Designing a minibinder against universal stress protein UspA from Eubacteriales

Target sequence: MAENKKKILIPLDGTERSLHSIDYVKELFRKEDVTITLLNVLEIVIINDMMLSDTVVTNTQQESKATLEKAKARLQGYDVKTTSTFGYAADEILRKAREEKFDIIVMTKSSKKGLARLIGSVTRKVLQEITHSLLVVVPE

Starting binder sequence: MKKEKRELIREVLEKLLRAKDRKEEKAAGNPADIEEVRAAFEELFAAAEELGADNVRAFFDPDRGRLPFEFTDDNGVLFTFSVN

Modelled complex:
């Protein structure tokens, strides 16, 4: 019998704190009630005319694969898909949610300064522009 | 997380998703008006209060005809949605 499964998007940035979103989803949803997509966005940084080399791209994709596999291992028994894409994190999250019509996005809010500020900026932009999904932001 | 808190969160999520679905159904026929927005807020404020929220925000975006609604529960979890 087909069930009304909630489609959940979980963006991951490779940090341990982003895995808190997975723990929260596991607390709330039984595996038969949801499908989960794990998304890692690979941000491209251009510095002083430098272009990314093929080697840097390959290493970055391997890091993304490792991040996604670590996260997927925490969701044994769930219906899980993994994907990565290049781009700006907020834009790619919003695009994926719109195109695949996710019901819920679960993200981790970062309150730490420095490098973690980009994660907070991503959450803010997603919050401001999300249109068709419920956004849940878990504290780190 | 306590079982009672988990069940309450599930109930709140269902209320939020239902409000999202209800708004999408109306957008297919007519733009939302202010009274329908107010009624939706009252339902969502009640849901937020059940979670112990102390930072409920609601605003209307006239440029997009959208209704962002957000609150933070007593565990620091932010819930938000936007309807068209």

All structures and binding effects described here were computed, not measured.

1. The binder received R64->Y in a loop and L78->V in strand 3. The starting design had no reliable placement on the target, so neither old residue had known partners. The calculation disfavored the pair, and the placement stayed uncertain.

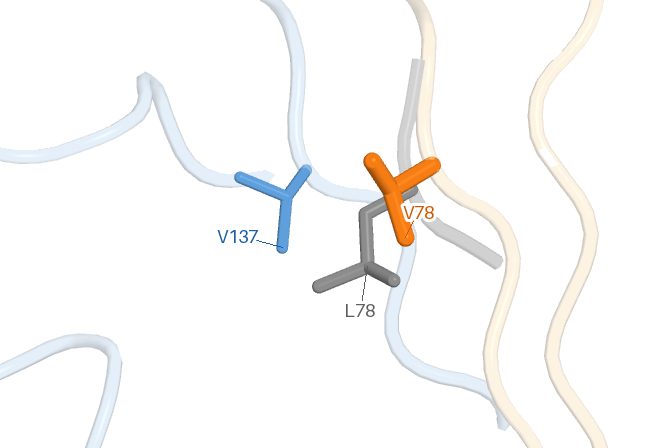
L78->V near target V137, with the old side chain gray, the new one orange and target residues blue. Only one of the repeated predictions is pictured each time, with dashes for its possible hydrogen bonds; the description keeps to bonds found in a majority of the models.

2. T72->V in strand 2 accompanied L78->P and T80->R in strand 3, all without assignable contacts. Together they were predicted to impair binding. Proline generally disrupts strands, but with no dependable pose that explanation was only a guess.

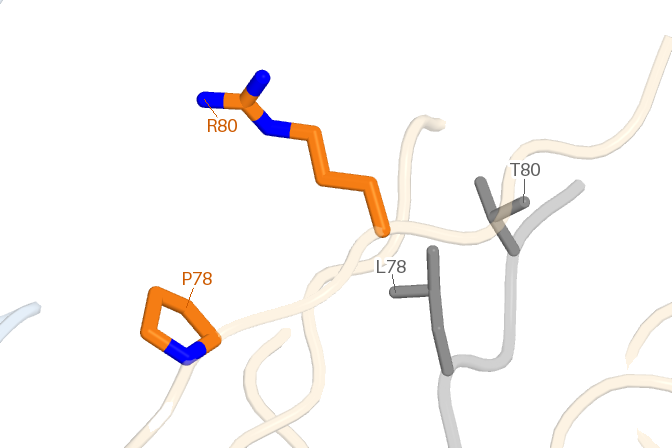
T80->R and L78->P, with the old binder overlaid on the new pose and no target residue in range.

3. K20->T replaced a helix 1 lysine whose partners were unknown. It was expected to hurt. Threonine suits helices poorly, though no clear interface emerged to explain the result.

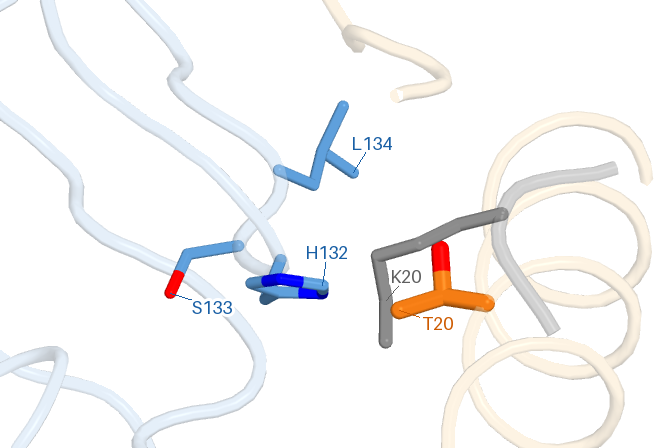
K20->T near target H132, S133 and L134.

4. R10->H and K20->H in helix 1 joined E70->Q in strand 2, again with no established contacts. The set was predicted to diminish binding, and the docking remained unresolved.

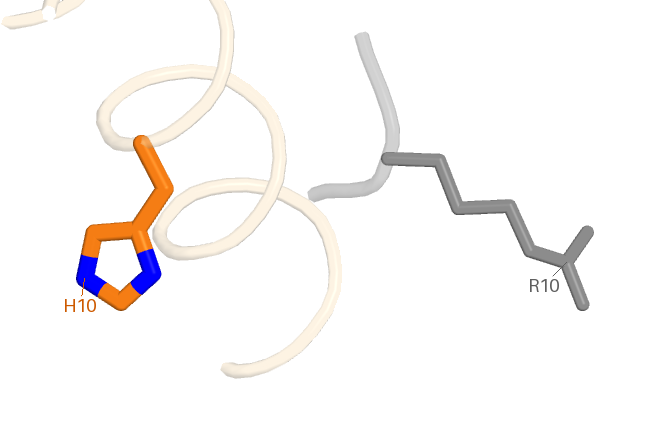
R10->H, with the old binder overlaid on the new pose and no target residue in range.

5. V77->L enlarged a strand 3 residue with no defined partner. Affinity was expected to fall, for reasons the uncertain pose could not reveal.

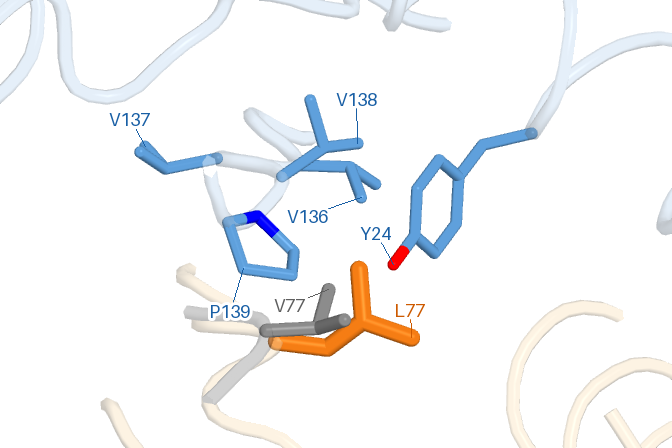
V77->L near target Y24 and V136 through P139.

6. E70->I and L78->V put branched side chains into strands 2 and 3, at sites still lacking known contacts. The combination was disfavored and found no convincing placement. The starting sequence remained the best design so far.

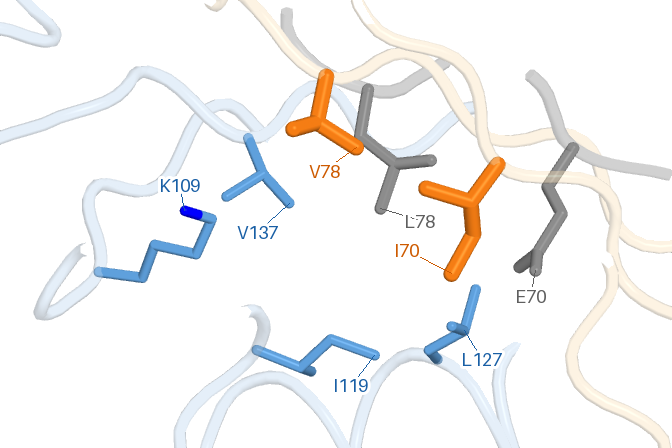
L78->V and E70->I with target K109, I119, L127 and V137.

7. L13->I in helix 1 was paired with T80->H in strand 3; neither old residue had identifiable partners. They were predicted to boost binding greatly, and both were kept. A defined interface appeared, with I13 against target F29 and L134. H80 lay on target L127, hydrogen-bonded to its backbone, and paired main chain to main chain with target L135. Hydrophobic helix packing and strand pairing probably anchored the binder together, though the mutations' shares could not be separated.

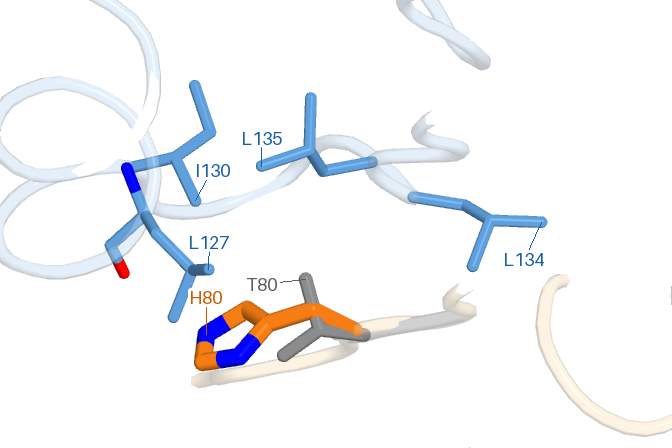
T80->H with target L127, I130, L134 and L135.

8. I9->F altered a helix 1 residue resting on target L28. The calculation disfavored it. F9 still touched L28, but binder R6 lost that contact and M1 left target E27. Binder F81 reached target L134, while D21 gained a salt bridge to target K6 but approached the like-charged D103. The larger ring may have displaced the start of the helix.

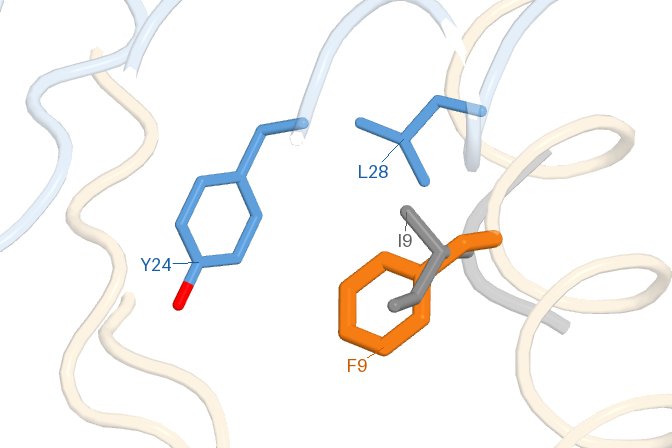
I9->F beside target Y24 and L28.

9. Helix 1 took R10->Q, K20->L and E24->K. R10 had hydrogen-bonded to the backbone of target L28, K20 had formed a salt bridge with target D103 and touched H132, and E24 had grazed H132. The trio was expected to enhance affinity and was carried forward. Q10 kept the hydrogen bond and added packing on L28, L20 covered target H132, S133 and L134, and K24 bonded to the H132 backbone. Binder L17 and F81 also gained contact with L134, although I13 lost it. Broader nonpolar packing plausibly outweighed the lost salt bridge.

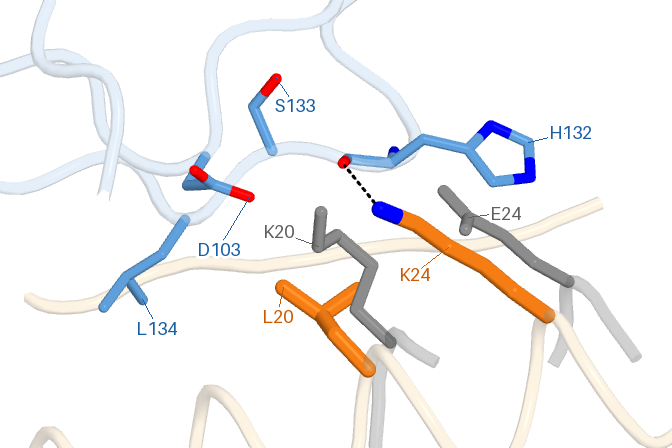
K20->L and E24->K with target D103, H132, S133 and L134.

10. F81->M replaced a strand 3 ring that sat against target L134. It was predicted to improve binding and was retained. M81 only brushed target S133 and L134, while binder K23 gained a hydrogen bond to the target's T131 backbone and K24 lost its bond to H132. These contacts did not readily explain the gain.

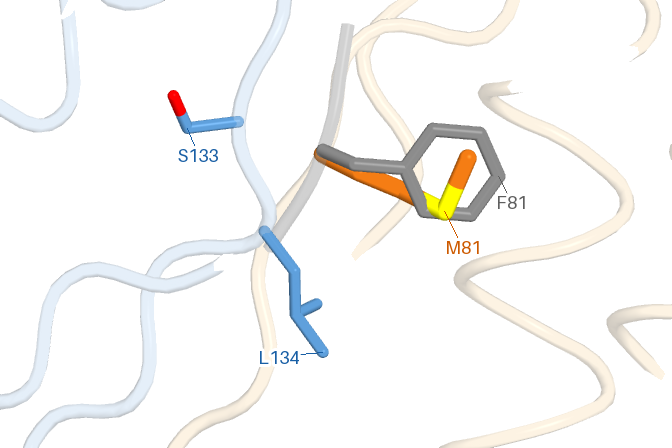
F81->M beside target S133 and L134.

11. P68->F in strand 2 came with S82->A in strand 3. P68 had no persistent target contact, and S82 skimmed target I130 and T131. The calculation favored the pair, making this the best design so far. F68 leaned on target Q128 and A82 on T131. Binder I13 regained target L134 and E14 formed a salt bridge with target K6, while R66 let go of target E129 and T131. Nonpolar side chains may have fitted this stretch of the target more snugly.

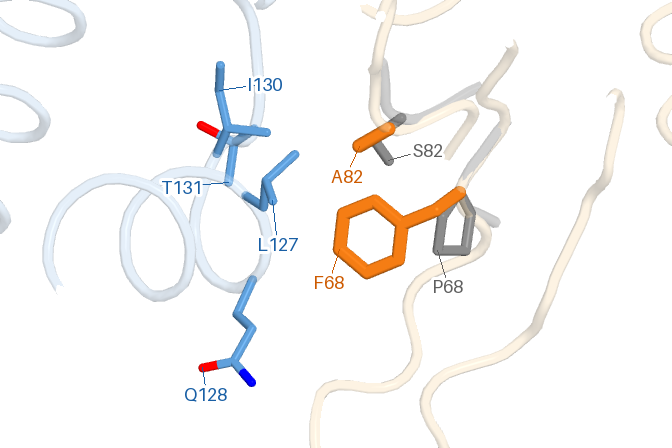
S82->A and P68->F with target L127, Q128, I130 and T131.

12. V83->A shortened a strand 3 residue that made no lasting target contact. It was expected to reduce affinity sharply, and the binder no longer docked reliably. No direct contact accounted for this; the valine may have supported the binder's own fold.

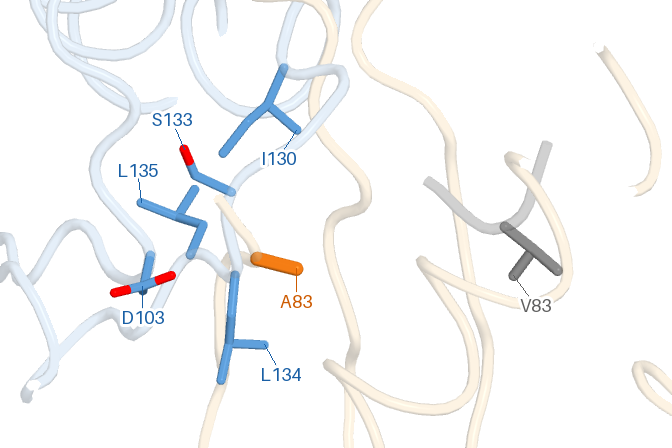
V83->A, overlaid on the earlier design's pose, with target D103, I130 and S133 through L135.

13. R6->Q and I13->L changed helix 1 residues that contacted target L28 and L134, respectively. Binding was predicted to diminish greatly. Q6 only grazed target E27, and L13 scarcely reached L134. Binder M1 lost its packing on E27, E14 its salt bridge, and R64 its hydrogen bond to the target's Q128 backbone. The helix seemed less well seated, in keeping with a preference for isoleucine at 13, though R6->Q could also have been responsible.

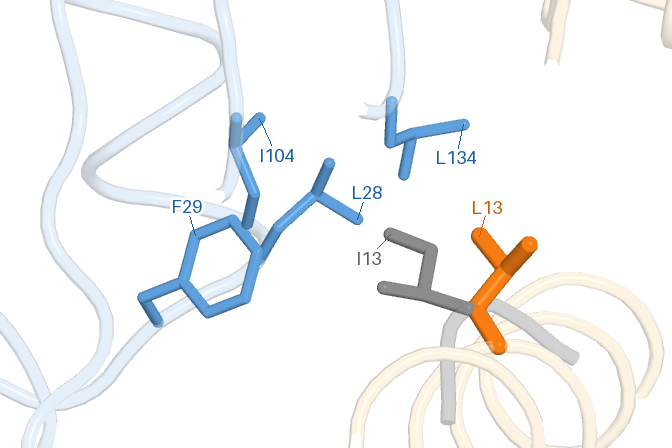
I13->L with target L28, F29, I104 and L134.

14. L17->F in helix 1 was combined with H80->A in strand 3. L17 had nestled among target K6, D103, I104 and L134, while H80 had packed and hydrogen-bonded against target L127 and L135. The pair was expected to hurt badly, and no trustworthy pose survived. Phenylalanine may have crowded its site, and alanine could supply neither histidine's packing nor its side-chain hydrogen bond. Either might have sufficed.

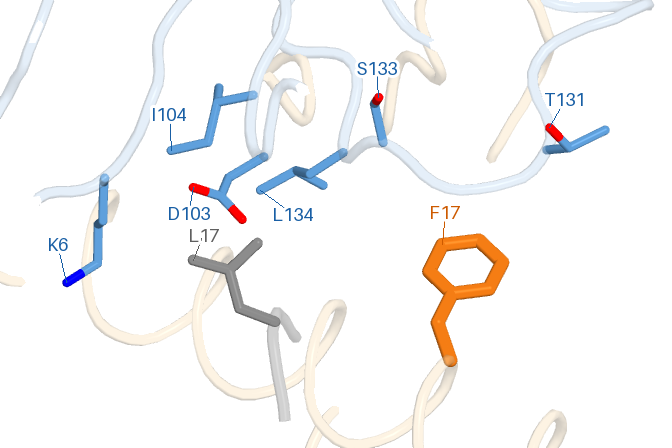
L17->F, overlaid on the earlier design's pose, with target K6, D103, I104 and L134.

15. I13->V and L20->E in helix 1 accompanied F68->Y in strand 2. I13 had touched target L134, L20 target H132 through L134, and F68 target Q128. The set was predicted to impair binding. V13 still met L134, E20 hydrogen-bonded to H132, and Y68 bonded to the backbone of target Q128 and I130. However, L134 lost contact with binder positions 16, 17 and 20. The new polar bonds apparently did not repay that loss of hydrophobic cover.

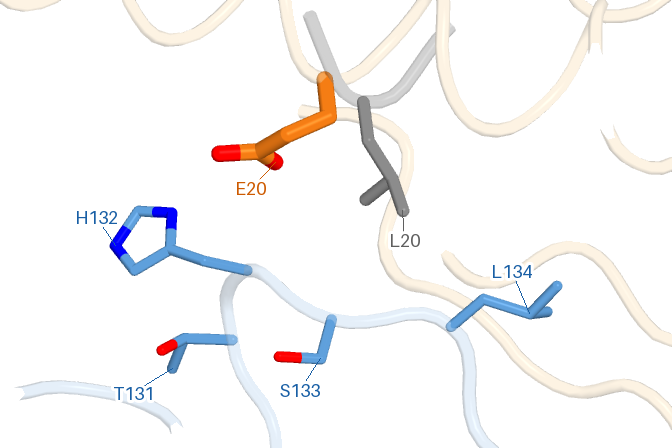
L20->E beside target T131, H132, S133 and L134.

16. F45->K in helix 2, F60->L in strand 1 and V83->A in strand 3 changed residues without sustained target contacts. Together they were expected to help, and all were kept. K45 and L60 stayed off the interface, but A83 settled against target H132, with which binder A82 now formed a backbone hydrogen bond. The E14 salt bridge, the K23 hydrogen bond and L20's contact with target L134 were lost. Since V83->A alone had been strongly disfavored, the accompanying mutations may have repacked the binder so that the strand's end could approach the target.

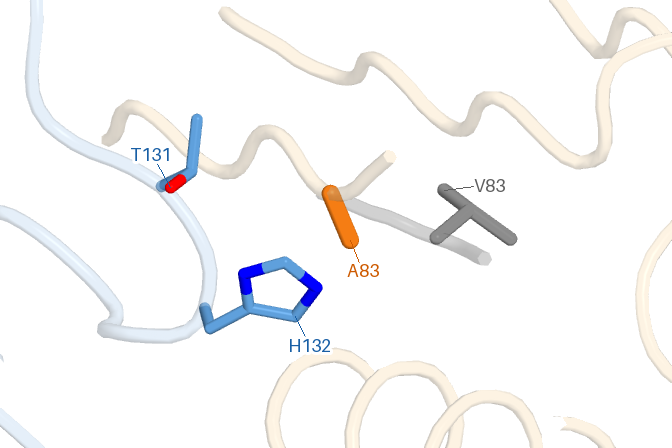
V83->A beside target T131 and H132, with the old binder overlaid on the new pose.

The design from trial 16 was the best overall, with a confidently modelled interface and far better predicted binding than the start.

Final binder sequence: MKKEKRELIQEVIEKLLRALDRKKEKAAGNPADIEEVRAAFEELKAAAEELGADNVRAFLDPDRGRLFFEFTDDNGVLFHMAAN

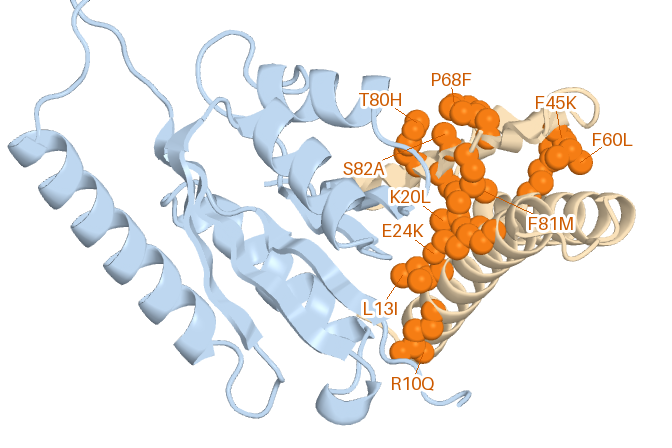
The final complex, with the target pale blue, the binder pale orange and side chains differing from the start as orange spheres.

For this target, the predictions favored a binder strand paired with the target's backbone and a hydrophobic helix alongside. In strand 3, binder L78, H80 and A82 made main-chain hydrogen bonds to target V137, L135 and H132. Nonpolar V77, L78 and F79 covered target Y24, L127, V136, V137 and P139, while histidine at 80 offered both packing and a hydrogen bond at L127. Alanine suited position 82, and suited 83 only alongside the mutations at 45 and 60.

In helix 1, the favored side chains were aliphatic: I9 on target L28; I13, L16 and L17 around target L134; and L20 on target H132 and S133. Binder Q10 added a hydrogen bond to the L28 backbone. The calculations argued against aromatic bulk at 9 and, less certainly because the mutations came in groups, against a ring at 17, leucine at 13, an acid at 20 and alanine at 80. Overall, they favored preserving the strand pairing and the cover over target L134 above adding peripheral salt bridges.